User: A phenylalanine on one strand of the target sits among several side chains of this nanobody. The target is a secretion system C-terminal sorting domain-containing protein from Cytophagia, or possibly one domain of it.

Target sequence: MFAAFSVSAQTQALANRTSTDPNEKLKVEIFPNPTSDFLNIDLSNLNLKKPQLEIRSIIGTKMAVNVEDNGPKKYKVDVQSFPRGYYLVLVRDDRSKFQQTVRFSKK

Starting nanobody: QVQLVESGGGLVQAGGSLRLSCAVSGRTFSKLVEGWFRQAPGKEREFVAGIYVKFGVEYVADSAKGRFTISRDNAKNSVYLQMDSLKPEDTALYYCAARTPGEDVDDDSADSYHYWGQGTQVTVSS

A model of the two together, with the target as the first chain:
């Protein structure tokens, strides 16, 4: 209910947010969820050119994080210092007109 | 469609080890998230460990950290749960489960998994 990016309407027909679309849209994948230490982000099913990633708290505050590039289209985020709660992974690529937000839980 | 067959359960003394196997039918193995769950009599099904097969990224529940290891063998379409330093509290029916990747799922929740094996019994005697 943090509507910052969770407007149900989507630009890339696909992209907007709740990516679990019955049309089998391409999706940002994360693992594990919930997580305590690290979050892995897999973009390899997406045809992205120059993706940009942000992590924000559920209320929209941008988190200062170290995002490790961990192979082709695979990223690892250290969340060990995050307070317990819900967070958002924002993936944007202006070149492919892609934007997607995925929620995860820090425990 | 995915079918899962567990094996490797049995009776073992406390402090001992067992290795559970989950054989996965079908060519979608590398696209799965695999999980191991267990259920002791009178208790709810509990997450033990999971693996994102595509990248080999594993995670283990707190109750099993340091004792249990999950791994994969892509050539055999199989996932393994190595259980060391077993305790009587580990006695349970162990299930292999699988789901396809997707957002807004809880990897430690049984409700997030679509495919289930029939279970293999692990009994740890004191």
């Amino acid at each position: 209910m943090f509507a910052a990016f969770s407007v149900s309407a989507q630009t890339q027909a696909l992209a907007n947010r709740t990516s679990t679309d019955p049309n089998e849209k391409l999706k940002v994948e994360i693992f594990p969820n919930p997580t305590s230490d690290f979050l892995n982000i897999d973009l390899s099913n997406l045809n992205l050119k120059k993706p940009q990633l942000e992590i924000r708290s559920i209320i929209g505050t941008k988190m200062a994080v170290n995002v490790e590039d961990n192979g082709p289209k695979k990223y690892k985020v250290d969340v060990q210092s995050f307070p317990r709660g819900y967070y958002l992974v924002l993936v944007r690529d202006d070149r492919s007109k892609f934007q997607q937000t995925v929620r995860f839980s820090k425990k | 469609q995915v079918q899962l067959v567990e094996s490797g359960g049995g009776l073992v003394q406390a402090g001992g080890s067992l290795r559970l196997s989950c054989a996965v039918s079908g060519r979608t193995f590398s696209k799965l998230v695999e999980g191991w769950f267990r259920q002791a009599p009178g208790k709810e099904r509990e997450f033990v460990a999971g693996i994102y097969v595509k990248f080999g990224v594993e995670y283990v529940a707190d109750s099993a950290k340091g004792r249990f290891t999950i791994s994969r063998d892509n050539a055999k379409n199989s996932v393994y749960l190595q259980m060391d330093s077993l305790k009587p509290e580990d006695t349970a029916l162990y299930y292999c489960a699988a789901r396809t990747p997707g957002e807004d799922v809880d990897d430690d929740s049984a409700d997030s998994y679509h495919y289930w094996g029939q279970g293999t019994q692990v009994t740890v005697s004191s």

How does the binder meet it?

Model: All structures and binding effects here are computational judgments from a model of the interface, not measurements. Numbering runs sequentially along each chain, without an antibody scheme. The phenylalanine is the target's F31. The binder's CDR2 covers it and nearby D42, while CDR3 reaches the target's E29 and the loop bearing N33 and P34. Each variant is made from the incumbent, the best design so far, and compared with it.

User: In the binder's CDR3, D106 grazes the target's N33 and P34, while D107 packs on F31 and hydrogen-bonds to the N33 backbone. Is D106M/D107V likely to reinforce the interaction?

Model: No, it is likely to undermine it severely. No reliable bound structure emerges, so neither replacement can be singled out.

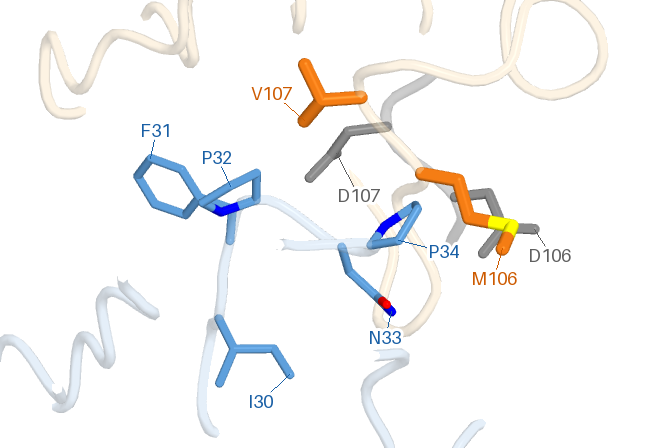
D106M/D107V near target residues I30 to P34, with old side chains gray, new ones orange and the target's residues blue. In every panel, a dashed line is a polar contact in that particular model; the text counts only contacts that most of the models share.

User: The binder's P101, also in CDR3, rests against the target's E29. Say what P101H is predicted to do.

Model: It loosens the interaction greatly in the model, leaving the placement uncertain. Proline's rigidity may help shape the loop in this design.

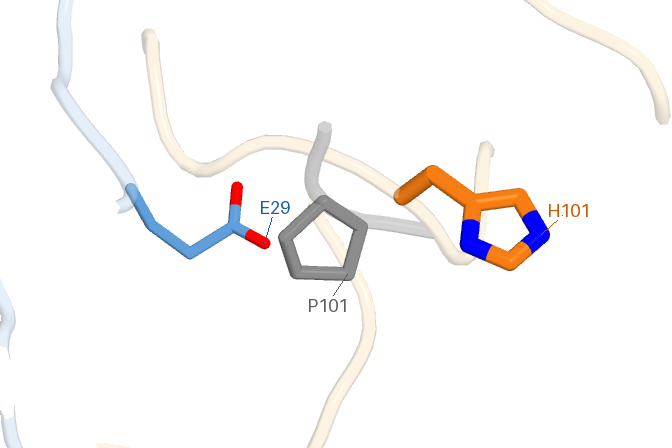
P101H laid onto the incumbent's pose, beside the target's E29.

User: Does D106M alone, at that light contact with the target's N33 and P34, give better predicted affinity than the incumbent has?

Model: No, far poorer, with no dependable docking. Methionine here is enough to spoil the prediction, although so faint a contact does not explain why.

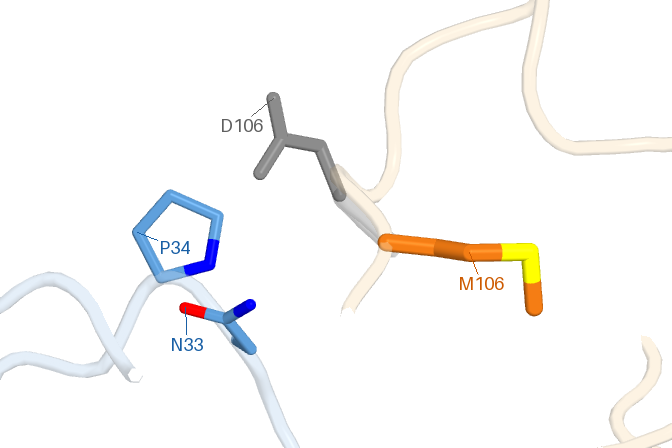
D106M laid onto the incumbent's pose, near the target's N33 and P34.

User: The binder's G102 hydrogen-bonds through its backbone to the target's E29. Is G102D bad news for binding?

Model: Yes, the prediction is very bad news, and the complex is left unresolved. Aspartate probably crowds the loop or repels the negative charge of E29.

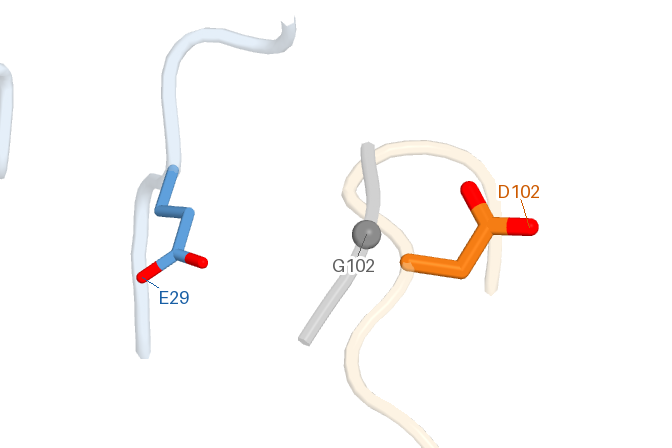
G102D beside the target's E29.

User: In CDR2, the binder's F55 packs on the target's D42 and K74, and its Y59 on F31 and P32. Is F55Y/Y59F likely to reinforce the interaction?

Model: No, it is likely left about as is, and the incumbent stays. The pose shifts: Y55 hydrogen-bonds to the target's E29 and D42 and packs on F31 and D42, while F59 keeps only P32. The binder's Y52 trades D42 for P32, its V33 leaves F31, and its D108 gains a salt bridge to the target's K107. Gains and losses seem to cancel.

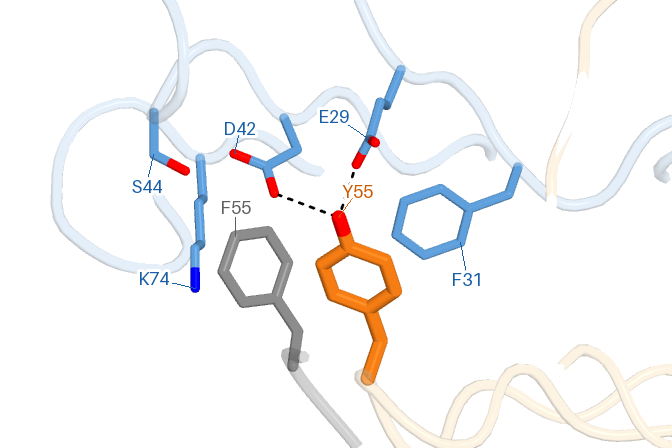
F55Y among the target's E29, F31, D42, S44 and K74.

User: The binder's Y52 packs on the target's F31 and D42 and hydrogen-bonds to D42. Its CDR2 neighbor V57 touches F31 and N40. What is Y52F/V57R expected to do?

Model: It is expected to loosen the interaction sharply, and the model finds no convincing fit. Either the missing hydroxyl or the long, charged arginine could be responsible.

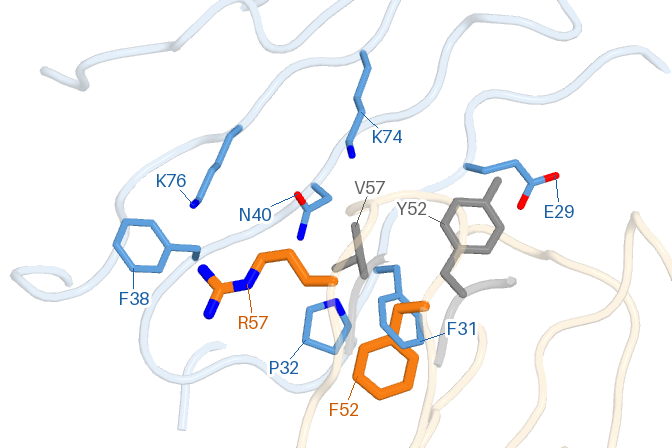
Y52F/V57R laid onto the incumbent's pose, near target residues including F31, N40 and K74.

User: Does Y52F alone, at that same contact with the target's F31 and D42, improve predicted affinity?

Model: No, predicted affinity is far poorer, again without a trustworthy structure. Only the hydroxyl is removed, which suggests that its hydrogen bond to D42 helps anchor the binder.

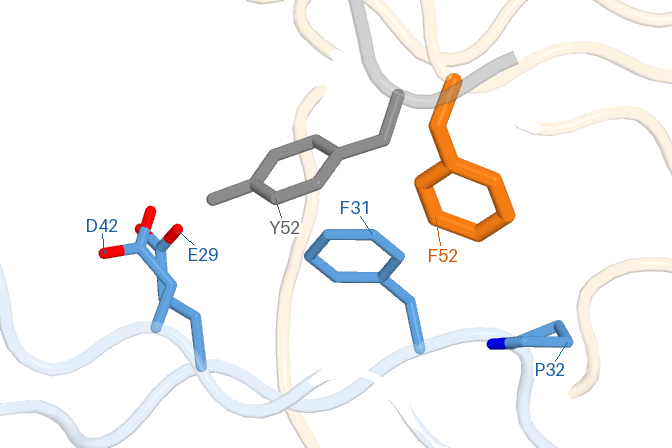
Y52F with the target's E29, F31, P32 and D42.

User: Take V57W/P101H, where the binder's valine touches the target's F31 and N40 and its proline touches E29. Is that bad news for binding?

Model: No, it is predicted to be very good news, and this variant becomes the incumbent. W57 spreads across the target's F31, N40, I41, D42 and K74, and H101 packs on and hydrogen-bonds to E29. The binder's D108 gains a salt bridge to K107, while its G102 loses the bond to E29.

The broad indole plausibly covers strand surface that valine cannot reach. Since P101H alone fares badly, tryptophan is the tempting explanation, but it is not tested alone and the replacements may cooperate.

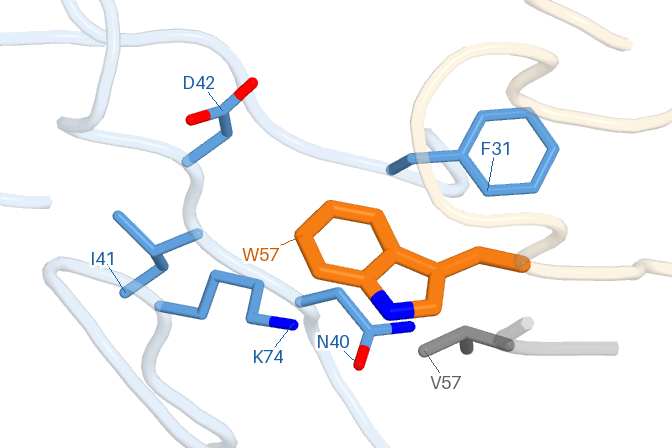
V57W against the target's F31, N40, I41, D42 and K74.

User: The binder's D107 now packs on the target's F31 and N33 and hydrogen-bonds to the N33 backbone through both backbone and side chain. Is D107V likely to reinforce the interaction?

Model: Yes, it is likely reinforced, and V107 is carried forward. Valine keeps the F31 packing and the backbone-to-backbone bond, giving up the side-chain bond. The binder's G102 regains E29, while its D104 loses a salt bridge to the target's R103. A nonpolar group probably suits the phenyl ring better than a carboxylate does. The earlier setback with D106M/D107V fits with D106M being harmful by itself.

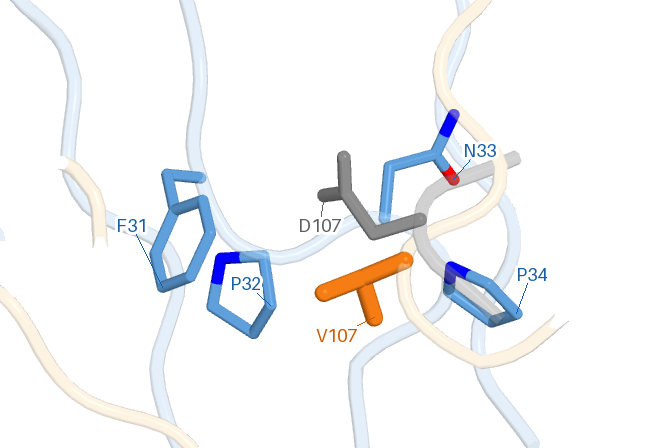
D107V beside the target's F31, P32, N33 and P34.

User: The binder's Y52 now packs on the target's E29 as well as F31 and D42, still bonding to D42, and its D106 skims N33 and P34. Say what Y52L/D106V does in the model.

Model: It loosens the predicted interaction drastically, with no settled binding position. Leucine cannot hydrogen-bond to D42, a plausible cause, though the valine may contribute.

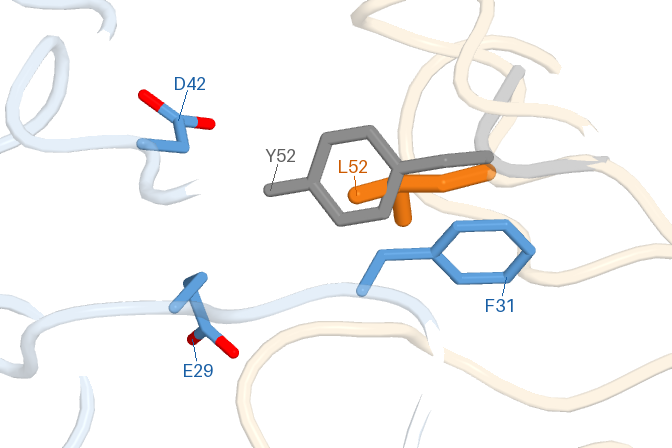
Y52L laid onto the incumbent's pose, near the target's E29, F31 and D42.

User: In CDR2, the binder's I51 hardly reaches the target's F31, while its F55 lies on D42 and K74. Does I51E/F55I give better predicted affinity?

Model: No, much poorer, and the binder cannot be placed with assurance. Position 51 usually faces a nanobody's core, where a charge could be disruptive, and isoleucine lacks the flat ring of F55. Their effects cannot be separated.

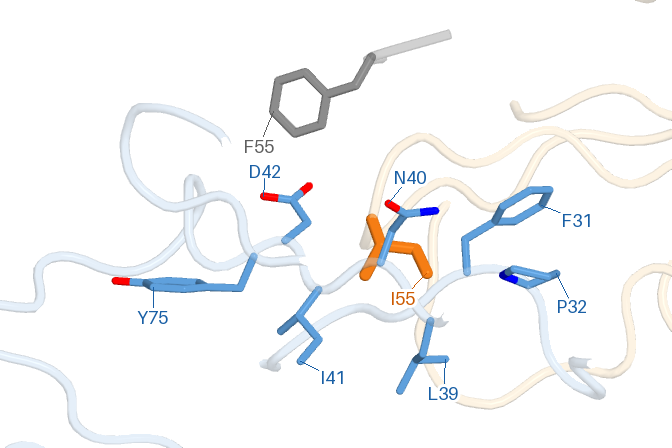
F55I laid onto the incumbent's pose, near target residues including F31, N40 and D42.

User: With the binder's F55 on the target's D42 and K74, and its H101 now only brushing E29, is F55A/H101P bad news?

Model: Yes, it is bad news for predicted binding, though less drastic. A55 retains only K74, and P101 packs on E29. The binder's Y52 and K54 gain a hydrogen bond and a salt bridge, respectively, to E29, while G102 loses its bond there. Reduced cover over D42 may be the cost, but the restored proline could also matter.

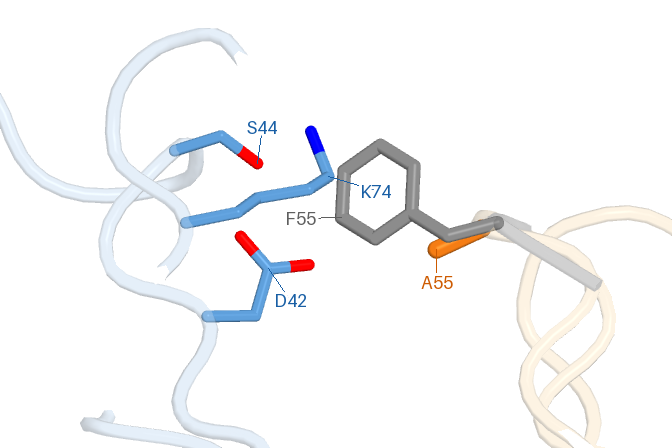
F55A with the target's D42, S44 and K74.

User: The binder's Y59 packs on the target's F31 and P32 and now hydrogen-bonds to K107. Its V105, in CDR3, makes a backbone hydrogen bond to N33. Is Y59V/V105S likely to reinforce the interaction?

Model: No, it is likely undermined badly. V59 still touches F31 and P32 but loses K107, and S105 merely grazes N33 and P34. The binder's Y52 and K54 abandon D42 for E29, and its H101 bonds to the target's I30 backbone. Losing the hold on D42 and N33 probably outweighs the new bonds.

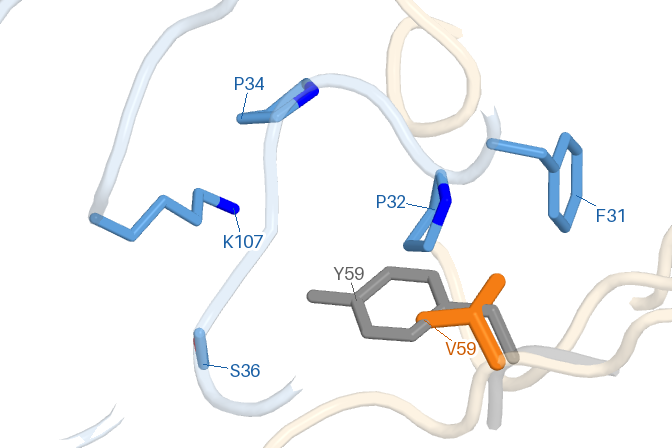
Y59V near the target's F31, P32, P34, S36 and K107.

User: The binder's D106 still has only glancing contact with the target's N33 and P34. Say what D106Q is predicted to do.

Model: It tightens the modelled interaction, and this variant becomes the incumbent. Q106 touches those residues just as lightly. Elsewhere, the binder's E103 gains a salt bridge to the target's K27, and its Y59 loses the bond to K107.

The benefit looks indirect, perhaps from a neutral, polar residue helping this acidic loop settle. Charge removal alone is a doubtful explanation, since methionine also removes it and fares badly in the starting design.

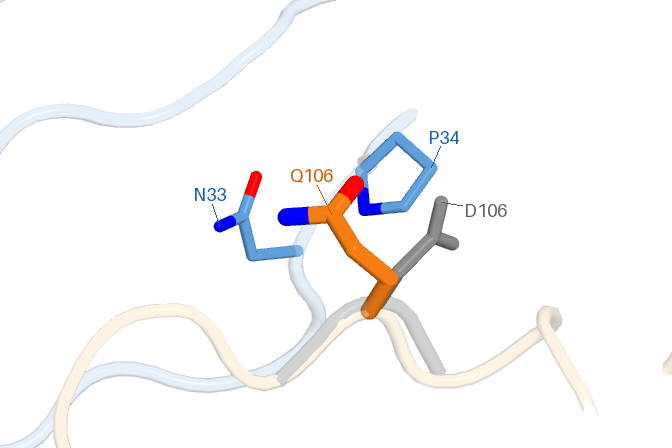
D106Q near the target's N33 and P34.

User: The binder's Y52 retains its packing on the target's E29, F31 and D42 and its bond to D42, and Y59 lies on F31 and P32. Does Y52E/Y59F give better predicted affinity?

Model: No, far poorer, with no credible arrangement of the complex. Glutamate would sit between the acidic E29 and D42, so repulsion is a reasonable suspect. Y59F is not tested alone, though it appears in an earlier variant that holds level.

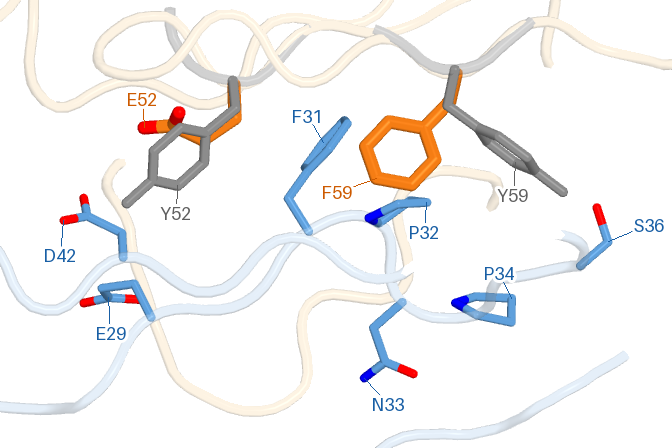
Y52E/Y59F laid onto the incumbent's pose, near target residues including E29, F31, P32 and D42.

User: Is I51V/Y52R bad news, with the binder's I51 at the fringe of the target's F31 and its Y52 against E29, F31 and D42?

Model: Yes, it is very bad news in the prediction, which yields no firm docking. Arginine complements the acids in charge but may not reproduce the tyrosine's fit against F31. The share due to I51V is unknown.

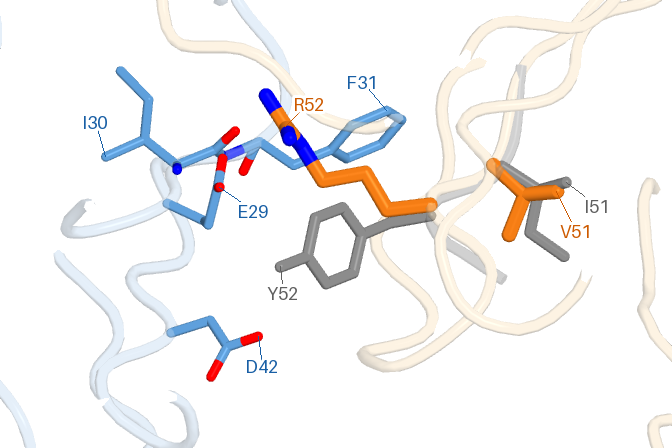
I51V/Y52R laid onto the incumbent's pose, near the target's E29, I30, F31 and D42.

User: Is Y52H, replacing the binder's ring on the target's E29 and F31 and its hydrogen bond to D42, likely to reinforce the interaction?

Model: No, it is likely undermined heavily, and the bound structure is uncertain. Histidine is aromatic and can donate a hydrogen bond, but it is probably too short to do both of tyrosine's jobs.

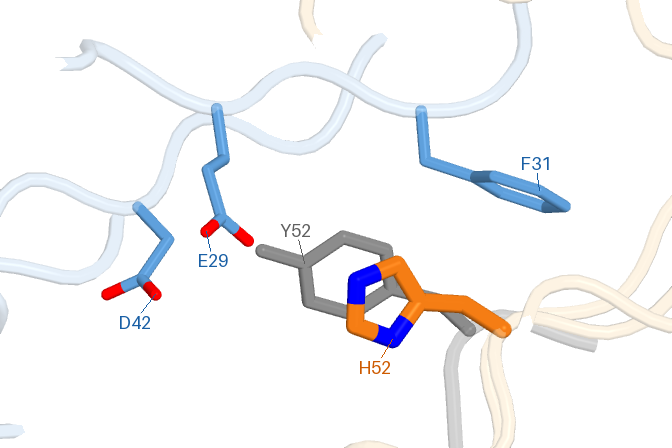
Y52H with the target's E29, F31 and D42.

User: Which design comes out best overall?

Model: The one carrying V57W/P101H/D106Q/D107V. Its interface is modelled with confidence, and its predicted binding is far better than the starting design's.

Final nanobody: QVQLVESGGGLVQAGGSLRLSCAVSGRTFSKLVEGWFRQAPGKEREFVAGIYVKFGWEYVADSAKGRFTISRDNAKNSVYLQMDSLKPEDTALYYCAARTHGEDVQVDSADSYHYWGQGTQVTVSS

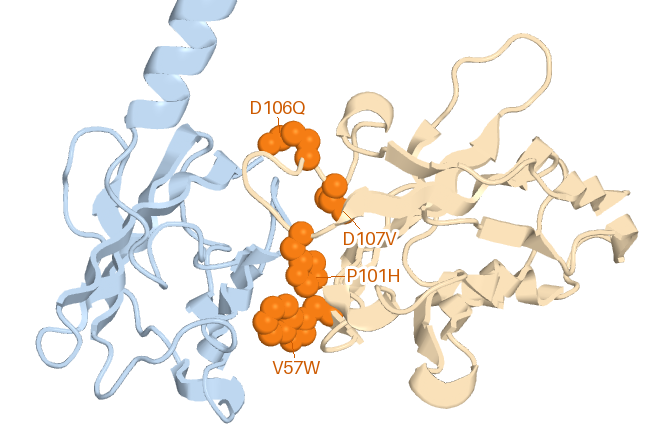
The final complex, with the target pale blue, the binder pale orange and side chains that differ from the start shown as orange spheres.

User: What does this target want from a binder?

Model: The predictions favor aromatic and nonpolar cover around the target's F31, supplied by the binder's Y52, W57, Y59 and V107. Position 52 appears to need tyrosine, combining a ring with a hydroxyl that reaches the target's D42. Beside it, the binder's K54 forms a salt bridge with D42 and hydrogen-bonds to S44 and N45. An aromatic ring seems preferable at 55, and tryptophan at 57 is favored together with histidine at 101.

In CDR3, the predictions favor glycine at 102, whose backbone bonds to the target's E29, neutral and polar glutamine at 106, and backbone bonds from V105 and V107 to the target's N33. Salt bridges line the rim: the binder's E103, D108 and framework K65 pair with the target's K27, K107 and D37, respectively.

They disfavor every tested replacement of Y52, acids placed next to the target's E29 or D42, and variants that shrink the rings at 55 or 59, though those include other replacements too. Methionine at 106 and histidine at 101 each fare badly in the starting design, yet that histidine belongs to the best one, so a replacement needs judging alongside its neighbors.